# Side-chain substitutions in a minibinder against a Xanthomonas XVIPCD protein

The target is an X-Tfes XVIPCD domain-containing protein from Xanthomonas, possibly one domain of it: MGRASDAHSERMSASLAHLAKEHGLERIDHVLLSNQTPRAAAGATVFVVQGEPSNPAHLRASMPTDVAVNTPVEQSMAKLQELDARTLAQAQSQAQERSMAQEEAVKPRSIG

The starting design is a 73-residue minibinder: PFSAERAEARRRSMLASLRRRLGDSAAYRKESRGFERIFRLWERRRRESGETEEAERSLLLFIAVSEALLRAA

A model of the two together, with the target as the first chain:
Amino acid sequence: MGRASDAHSERMSASLAHLAKEHGLERIDHVLLSNQTPRAAAGATVFVVQGEPSNPAHLRASMPTDVAVNTPVEQSMAKLQELDARTLAQAQSQAQERSMAQEEAVKPRSIG
Amino acid sequence: PFSAERAEARRRSMLASLRRRLGDSAAYRKESRGFERIFRLWERRRRESGETEEAERSLLLFIAVSEALLRAA
Repeated sequence: MGRASDAHSERMSASLAHLAKEHGLERIDHVLLSNQTPRAAAGATVFVVQGEPSNPAHLRASMPTDVAVNTPVEQSMAKLQELDARTLAQAQSQAQERSMAQEEAVKPRSIG
Repeated sequence: PFSAERAEARRRSMLASLRRRLGDSAAYRKESRGFERIFRLWERRRRESGETEEAERSLLLFIAVSEALLRAA
């Protein structure tokens, strides 16, 4: 029995919550570890998944496992706070852009 | 929509899942204590953030990840 497994679970949970929120997941249906490849050991990458992987509408995100288990919980929580503020600002900008785009939706623009 | 009551229910469900998987064991006590400590930190941060829906969803995501990690182990 190692104390390291408890600390790693706490850090991984917080890191993956940040990763999931960053990629727009609202729930986690699966957490998966990567398979071994010629370049990487089994479990080198961890995935969070919303939906079934066979469903084209599924959402997923990944990060290095070492980063996930070593990022302090408090750091991951602070990143989530910052992300929440950015998400709110982005939603406000998108709503404003859609309102303006609806007024001038006759022709697409070359950028944005 | 999120509420503190829903988060508490999810916390209890997670603890029940841990007990079912690990039994009444040293591993269960260790994992449950770690989960509870982090849950309390998330609750404190949620209050400090003004109890926004985004902060509540972050707490729910943390719980969901914890449940999924237990299943994967």

The site is largely helical. Binder helix 2 lies against target D6, E10, V73, M77 and L80. Binder helix 3 runs along target M12, S13, L16 and K21, reaching L80 and D84 as well as the loop and strand from E26 to V31. All structures and binding outcomes described here are computed predictions rather than measurements. Each mutant is compared with the current lead, initially the starting design.

## E54→K

Binder E54, on helix 3, rests against target D84 and makes a backbone hydrogen bond to target K21. With lysine, computed binding goes down, and the mutation is dropped. Both contacts survive, so the likely cost is a positive charge placed near target K21.

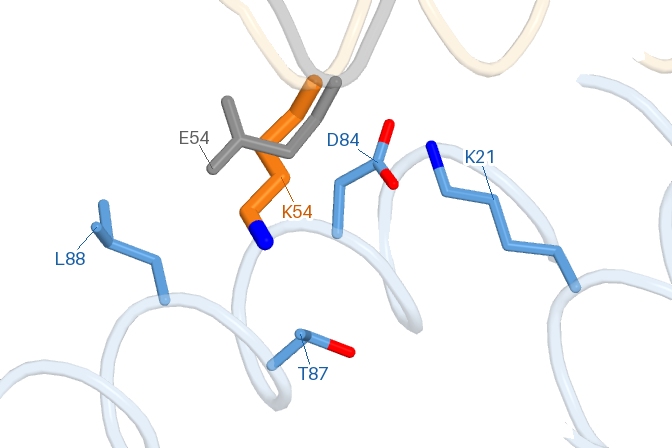
E54→K beside target K21, D84, T87 and L88, with the old side chain gray, the new one orange and target residues blue. These views use one predicted model apiece and draw its polar contacts as dashes; the text counts only contacts that most of the models share.

## I38→L + R71→Y

Binder I38, on helix 2, contacts target E10 and V73, while R71 on helix 3 grazes target D29. This mutant is expected to be a far weaker binder and is set aside. It cannot be placed reliably on the target, so no contacts show which mutation is responsible.

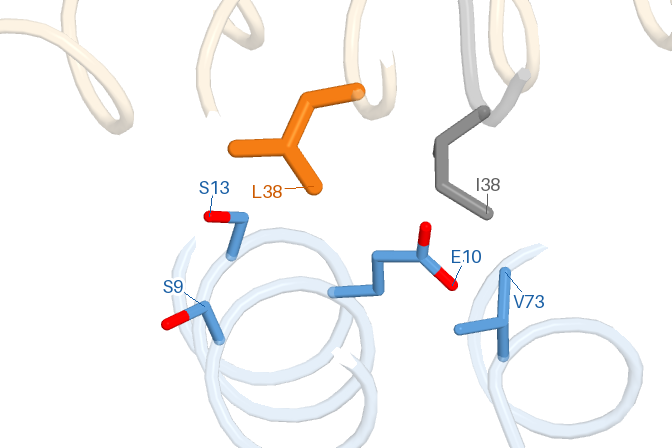
I38→L with target S9, E10, S13 and V73.

## A64→S + V65→A

On helix 3, binder A64 touches target I28, and V65 meets target S13, L16 and I28. Computed binding goes up, making this the current lead. S64 hydrogen-bonds to the backbone of target I28, while A65 retains only target S13. Binder L61 and L69 gain target A17 and L16, respectively. The hydroxyl plausibly anchors the helix to the target loop, although neither mutation is tested alone.

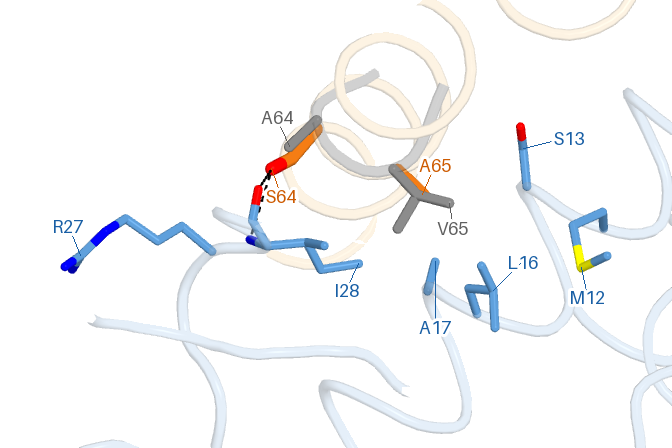
A64→S + V65→A among target M12, S13, L16, A17, R27 and I28.

## L61→D + A65→S

Binder L61 nestles among target A17, A20, K21 and E26 to I28, and A65 touches target S13. Computed binding falls sharply, and the lead stands. No dependable bound arrangement emerges. Burying a carboxylate in place of leucine is probably costly, though the serine may contribute.

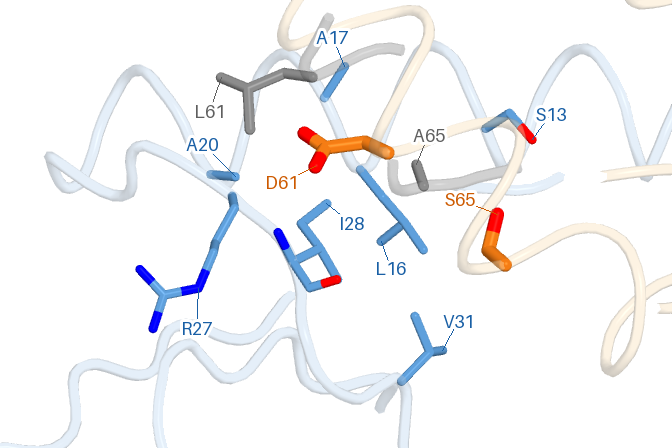
L61→D + A65→S laid onto the lead's pose, near target S13, L16, A17, A20 and I28.

## S49→N + R57→L

Binder S49, on helix 2, has no lasting target contact, and R57 on helix 3 just reaches target K21. Computed binding is essentially unchanged, so neither mutation is kept. L57 lies against target K21 and E26, and N49 brushes target Q81, which loses its hydrogen bond from binder R45. The gains and losses may cancel.

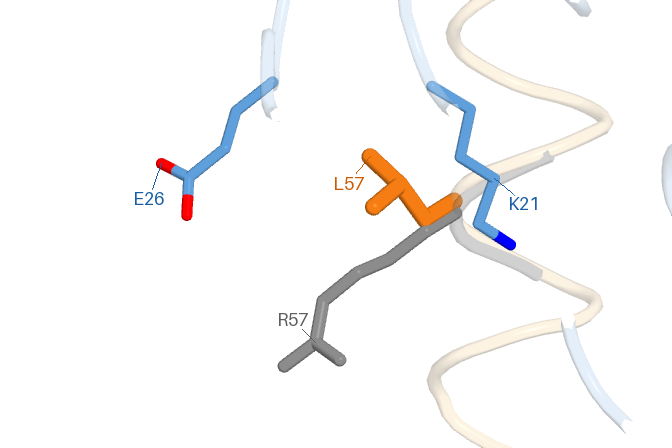
R57→L beside target K21 and E26.

## A68→K

The methyl group of binder A68, on helix 3, sits against target V31. The lysine mutant is expected to be a much weaker binder and is discarded. K68 meets target I28 and D29, and the binder shifts, losing its S64 hydrogen bond and the salt bridge from its R37 to target E10. A long, charged side chain seems to fit poorly against this strand.

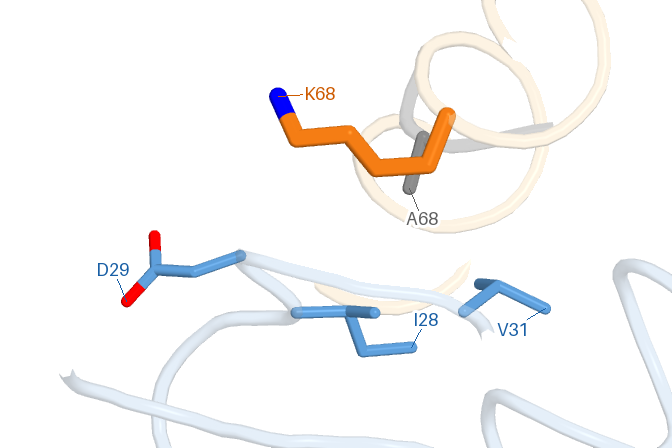
A68→K with target I28, D29 and V31.

## R45→Q + L61→D

Binder R45, on helix 2, lies along target M77 and hydrogen-bonds to target Q81, while L61 sits between the target's A17 to K21 stretch and its loop. Computed binding goes down steeply, and the lead is retained. The bound position is too uncertain to interpret. Both mutants containing D61 behave this way, which implicates the aspartate without isolating it.

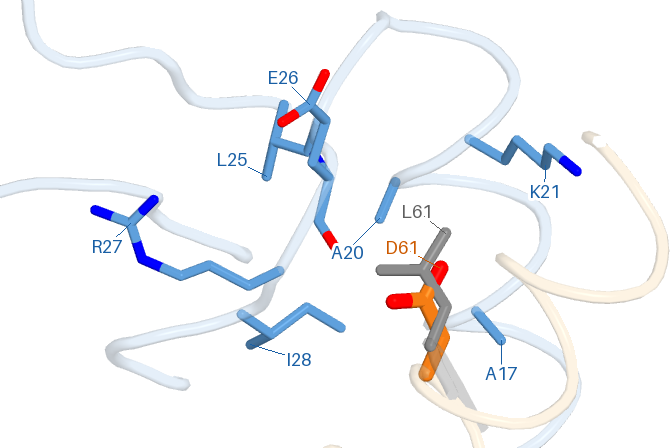
L61→D laid onto the lead's pose, among target A17, A20, K21 and L25 to I28.

## M14→I

Binder M14 lies on helix 1 and makes no consistent contact with the target. The mutant is expected to be a stronger binder and becomes the current lead. I14 also stays off the interface, and binder S58 loses a hydrogen bond to target D84, so the contacts do not explain the gain. An effect on the binder's own packing is possible.

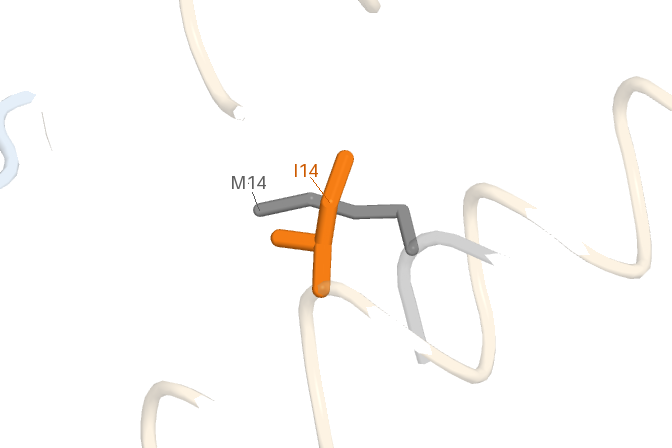
M14→I, with no target residue close enough to be drawn.

## L61→F

In the current lead, binder L61 contacts target A17, A20, K21, E26 and R27. Phenylalanine sends computed binding far down, so leucine stays. The ring adds target L25 and I28, but binder S64 loses its hydrogen bond to the I28 backbone. The extra bulk probably disturbs the fit against the loop, even though more of the target is touched.

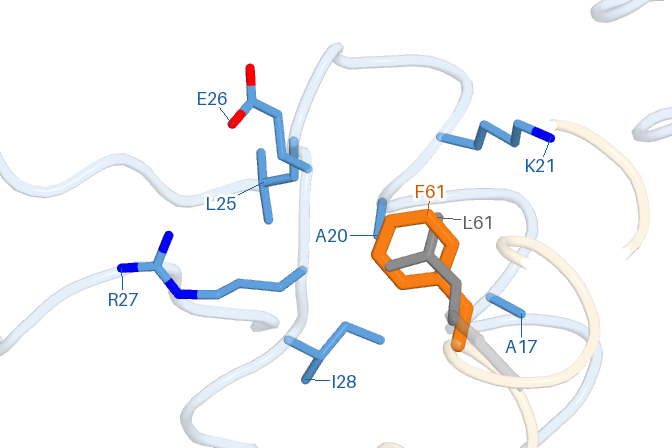
L61→F among target A17, A20, K21 and L25 to I28.

## K30→I + L69→M

Binder K30, on helix 2, skims target D6, and L69 on helix 3 covers target M12, S13, L16 and V31. Computed binding holds level, leaving the lead in place. M69 trades target V31 for S9, and I30 lightly touches target E10. Methionine appears to be an adequate nonpolar substitute here.

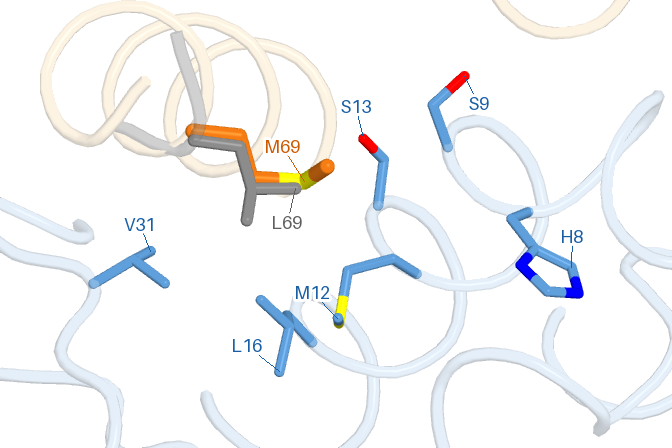
L69→M with target H8, S9, M12, S13, L16 and V31.

## R45→F

Binder R45 extends over target M77 and Q81. With phenylalanine, the design is expected to be a weaker binder, and arginine is kept. F45 contacts target M77 and L80, but the binder moves, parting its I38 from target V73 and its L41 from target M77. The rigid ring may find its place at its neighbors' expense.

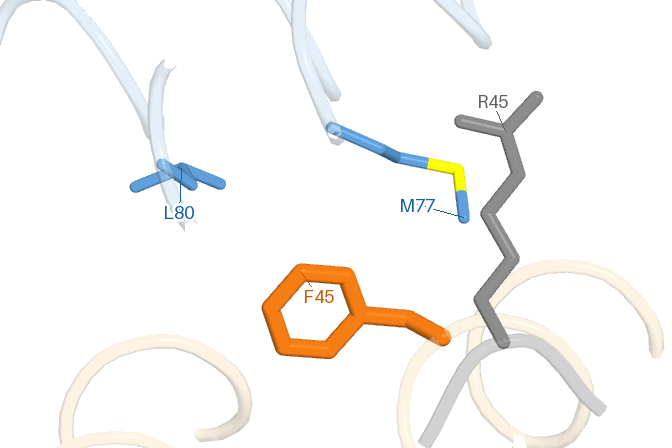
R45→F near target M77 and L80, with the old binder laid onto the new pose.

## E54→K + A68→L

Binder E54 contacts target K21 and D84, and A68 now touches target H30 and V31. Computed binding goes down, and neither mutation is carried forward. K54 keeps the same partners, while L68 spreads across target I28 to V31 and the binder's S64 hydrogen bond disappears. Since E54→K is unfavorable alone, the leucine's share is uncertain.

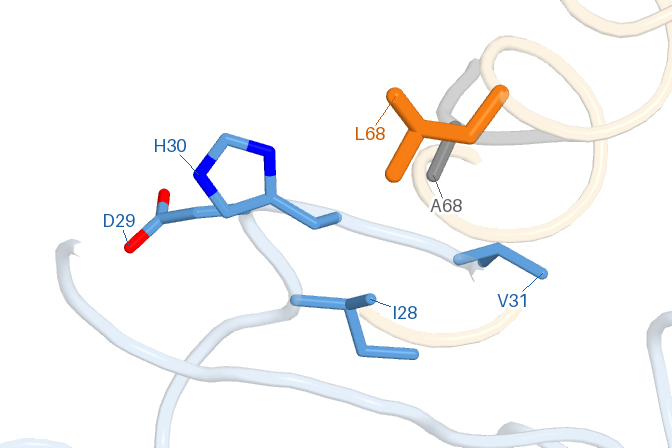
A68→L against target I28, D29, H30 and V31.

## K30→Y + E54→A

Binder K30 makes only glancing contact with target D6, while E54 meets target D84 and has its backbone hydrogen bond to target K21. Computed binding stays about the same, as does the choice of lead. Y30 settles against target D6, and A54 preserves both contacts. Unless tyrosine masks a loss, avoiding a positive charge at position 54 seems to matter more than keeping glutamate.

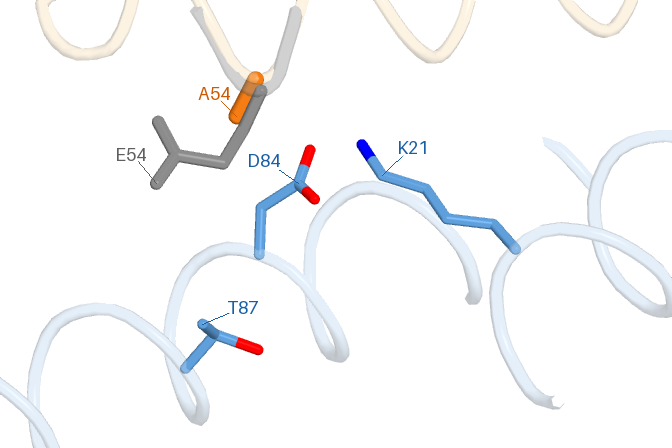
E54→A beside target K21, D84 and T87.

## E31→D + S66→G

Binder E31, on helix 2, sits near the similarly charged target D6, and S66 on helix 3 hydrogen-bonds to target S13. A large drop in computed binding rules this mutant out. D31 has no steady target partner, and G66 hardly reaches target S13. Glycine removes the hydroxyl and may loosen the helix, but the aspartate could also be responsible.

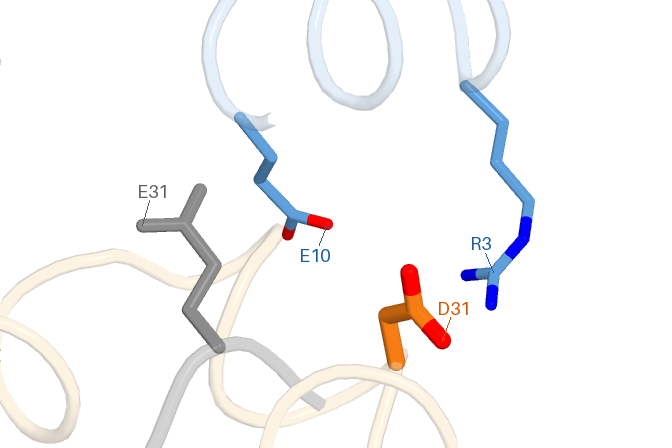
E31→D near target R3 and E10, with the old binder laid onto the new pose.

## W42→L + A65→V

Binder W42, on helix 2, covers target M77 and L80, while A65 touches only target S13. Computed binding goes up, and this mutant becomes the current lead. L42 keeps target M77, and the restored V65 regains target L16 and I28. Binder R45 and S58 gain hydrogen bonds to the target's M77 backbone and D84, respectively, though binder S66 loses its own. Fuller packing by valine, room freed by leucine, or both may explain the gain.

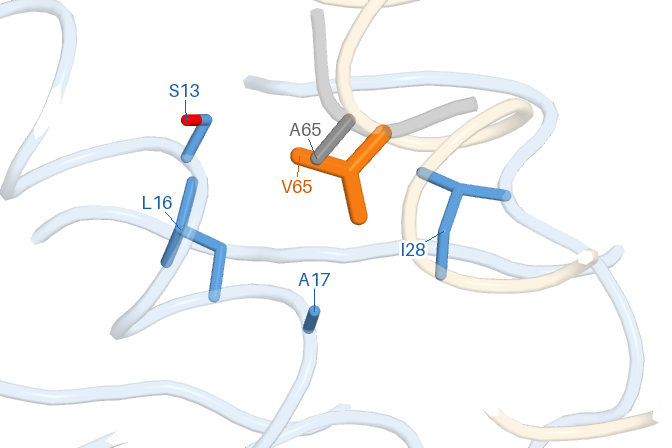
A65→V with target S13, L16, A17 and I28.

## E31→D + I38→Y

Binder E31 remains close to target D6, and I38 now rests on target V73 and M77. The mutant is expected to be a far weaker binder and is not kept. D31 grazes target D6, while Y38 reaches target M77 and L80, and binder L41 and R45 lose their hold on M77. The ring may crowd them out, although E31→D is common to this and an earlier large drop.

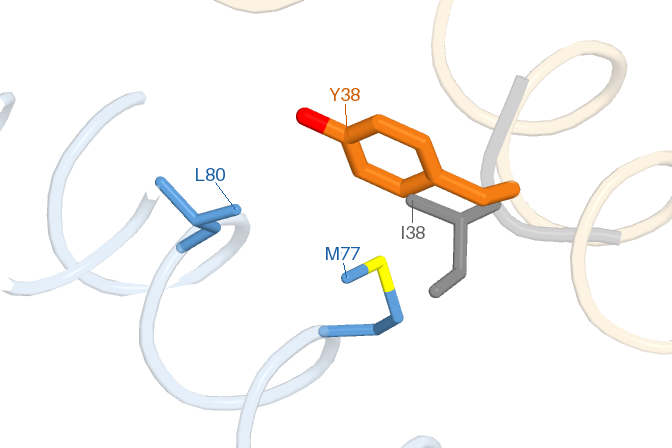
I38→Y near target M77 and L80, with the old binder laid onto the new pose.

## G34→A + S58→I

Binder G34, on helix 2, is in marginal contact with target E10. Binder S58, on helix 3, hydrogen-bonds to target K21 and D84 and touches L80. Computed binding goes down greatly, so the lead is unchanged. A34 presses against target E10, and I58 keeps the serine's neighbors without bonding to them. A nonpolar group between two charged residues is a likely penalty, though the alanine's effect cannot be separated.

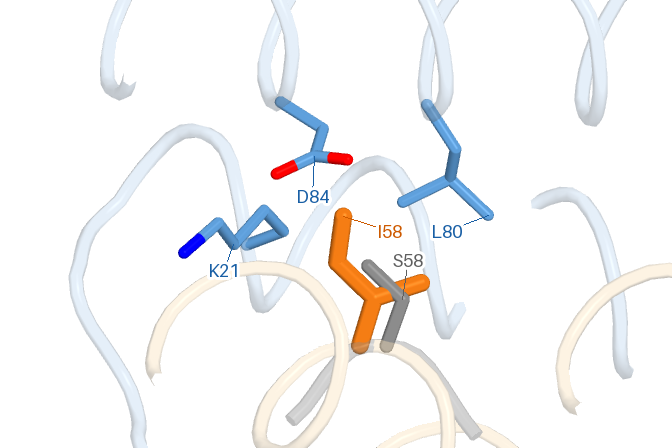
S58→I among target K21, L80 and D84.

## R21→K + L42→F

Binder R21, on helix 1, has no persistent target contact, and L42 touches target M77. There is no appreciable change in computed binding, and the lead is kept. The new lysine stays off the interface. F42 adds target L80, but binder L41 loses target M77 and binder R45 loses its bond to that residue's backbone, suggesting an even trade.

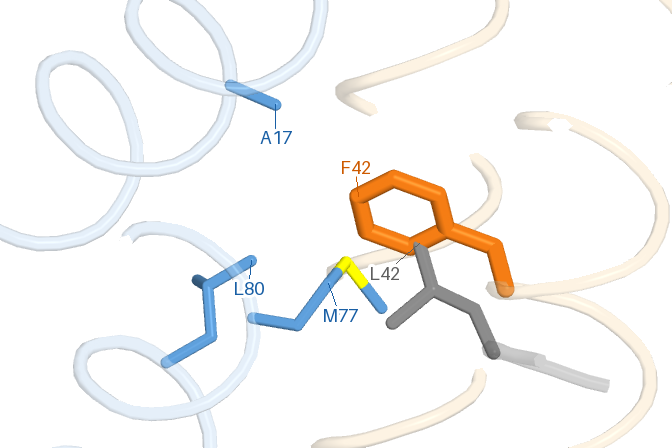
L42→F with target A17, M77 and L80.

## The resulting design

The best design overall carries M14→I + W42→L + A64→S, with valine back at position 65, and is expected to be a far stronger binder than the start.

Its sequence is: PFSAERAEARRRSILASLRRRLGDSAAYRKESRGFERIFRLLERRRRESGETEEAERSLLLFISVSEALLRAA

Its interface is predicted with confidence. Helix 2 gathers around target M77, while helix 3 follows the target from K21 and the adjoining loop to M12 and V31.

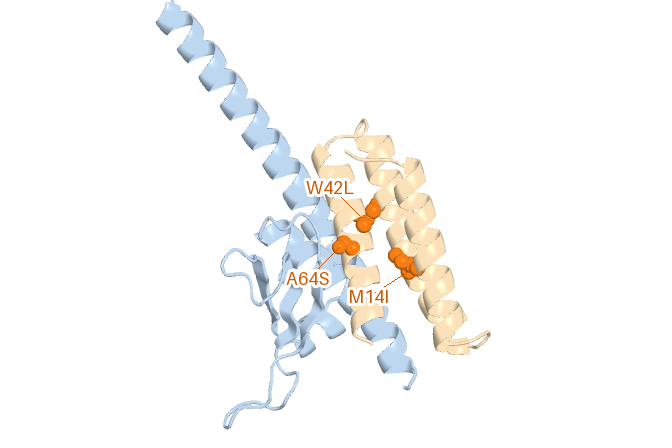
The whole final complex, with the target pale blue, the binder pale orange and side chains that differ from the start as orange spheres.

## What the target wants from a binder

On binder helix 3, the predictions favor moderately sized aliphatic side chains interspersed with small polar ones. Leucine suits position 61, between target A20, K21 and the loop. Valine or alanine serves at 65, leucine or methionine at 69, and alanine at 68. Serine at 64 bonds to the target I28 backbone, a link lost in several mutants with lower computed binding, and serine at 58 bridges target K21 and D84.

On binder helix 2, the favored arrangement places I38, L41, L42 and R45 around target M77, with binder R37 forming salt bridges to target E10 and E74. Position 42 appears to tolerate phenylalanine, and positions 30, 49 and 57 seem permissive. Away from the interface, isoleucine is preferred to methionine at binder position 14.

The predictions disfavor phenylalanine at binder positions 45 and 61 and lysine at 54 and 68. With less certainty, because the evidence comes from paired mutations, they also argue against aspartate at 31 or 61, isoleucine at 58, glycine at 66, and leucine or tyrosine at 38.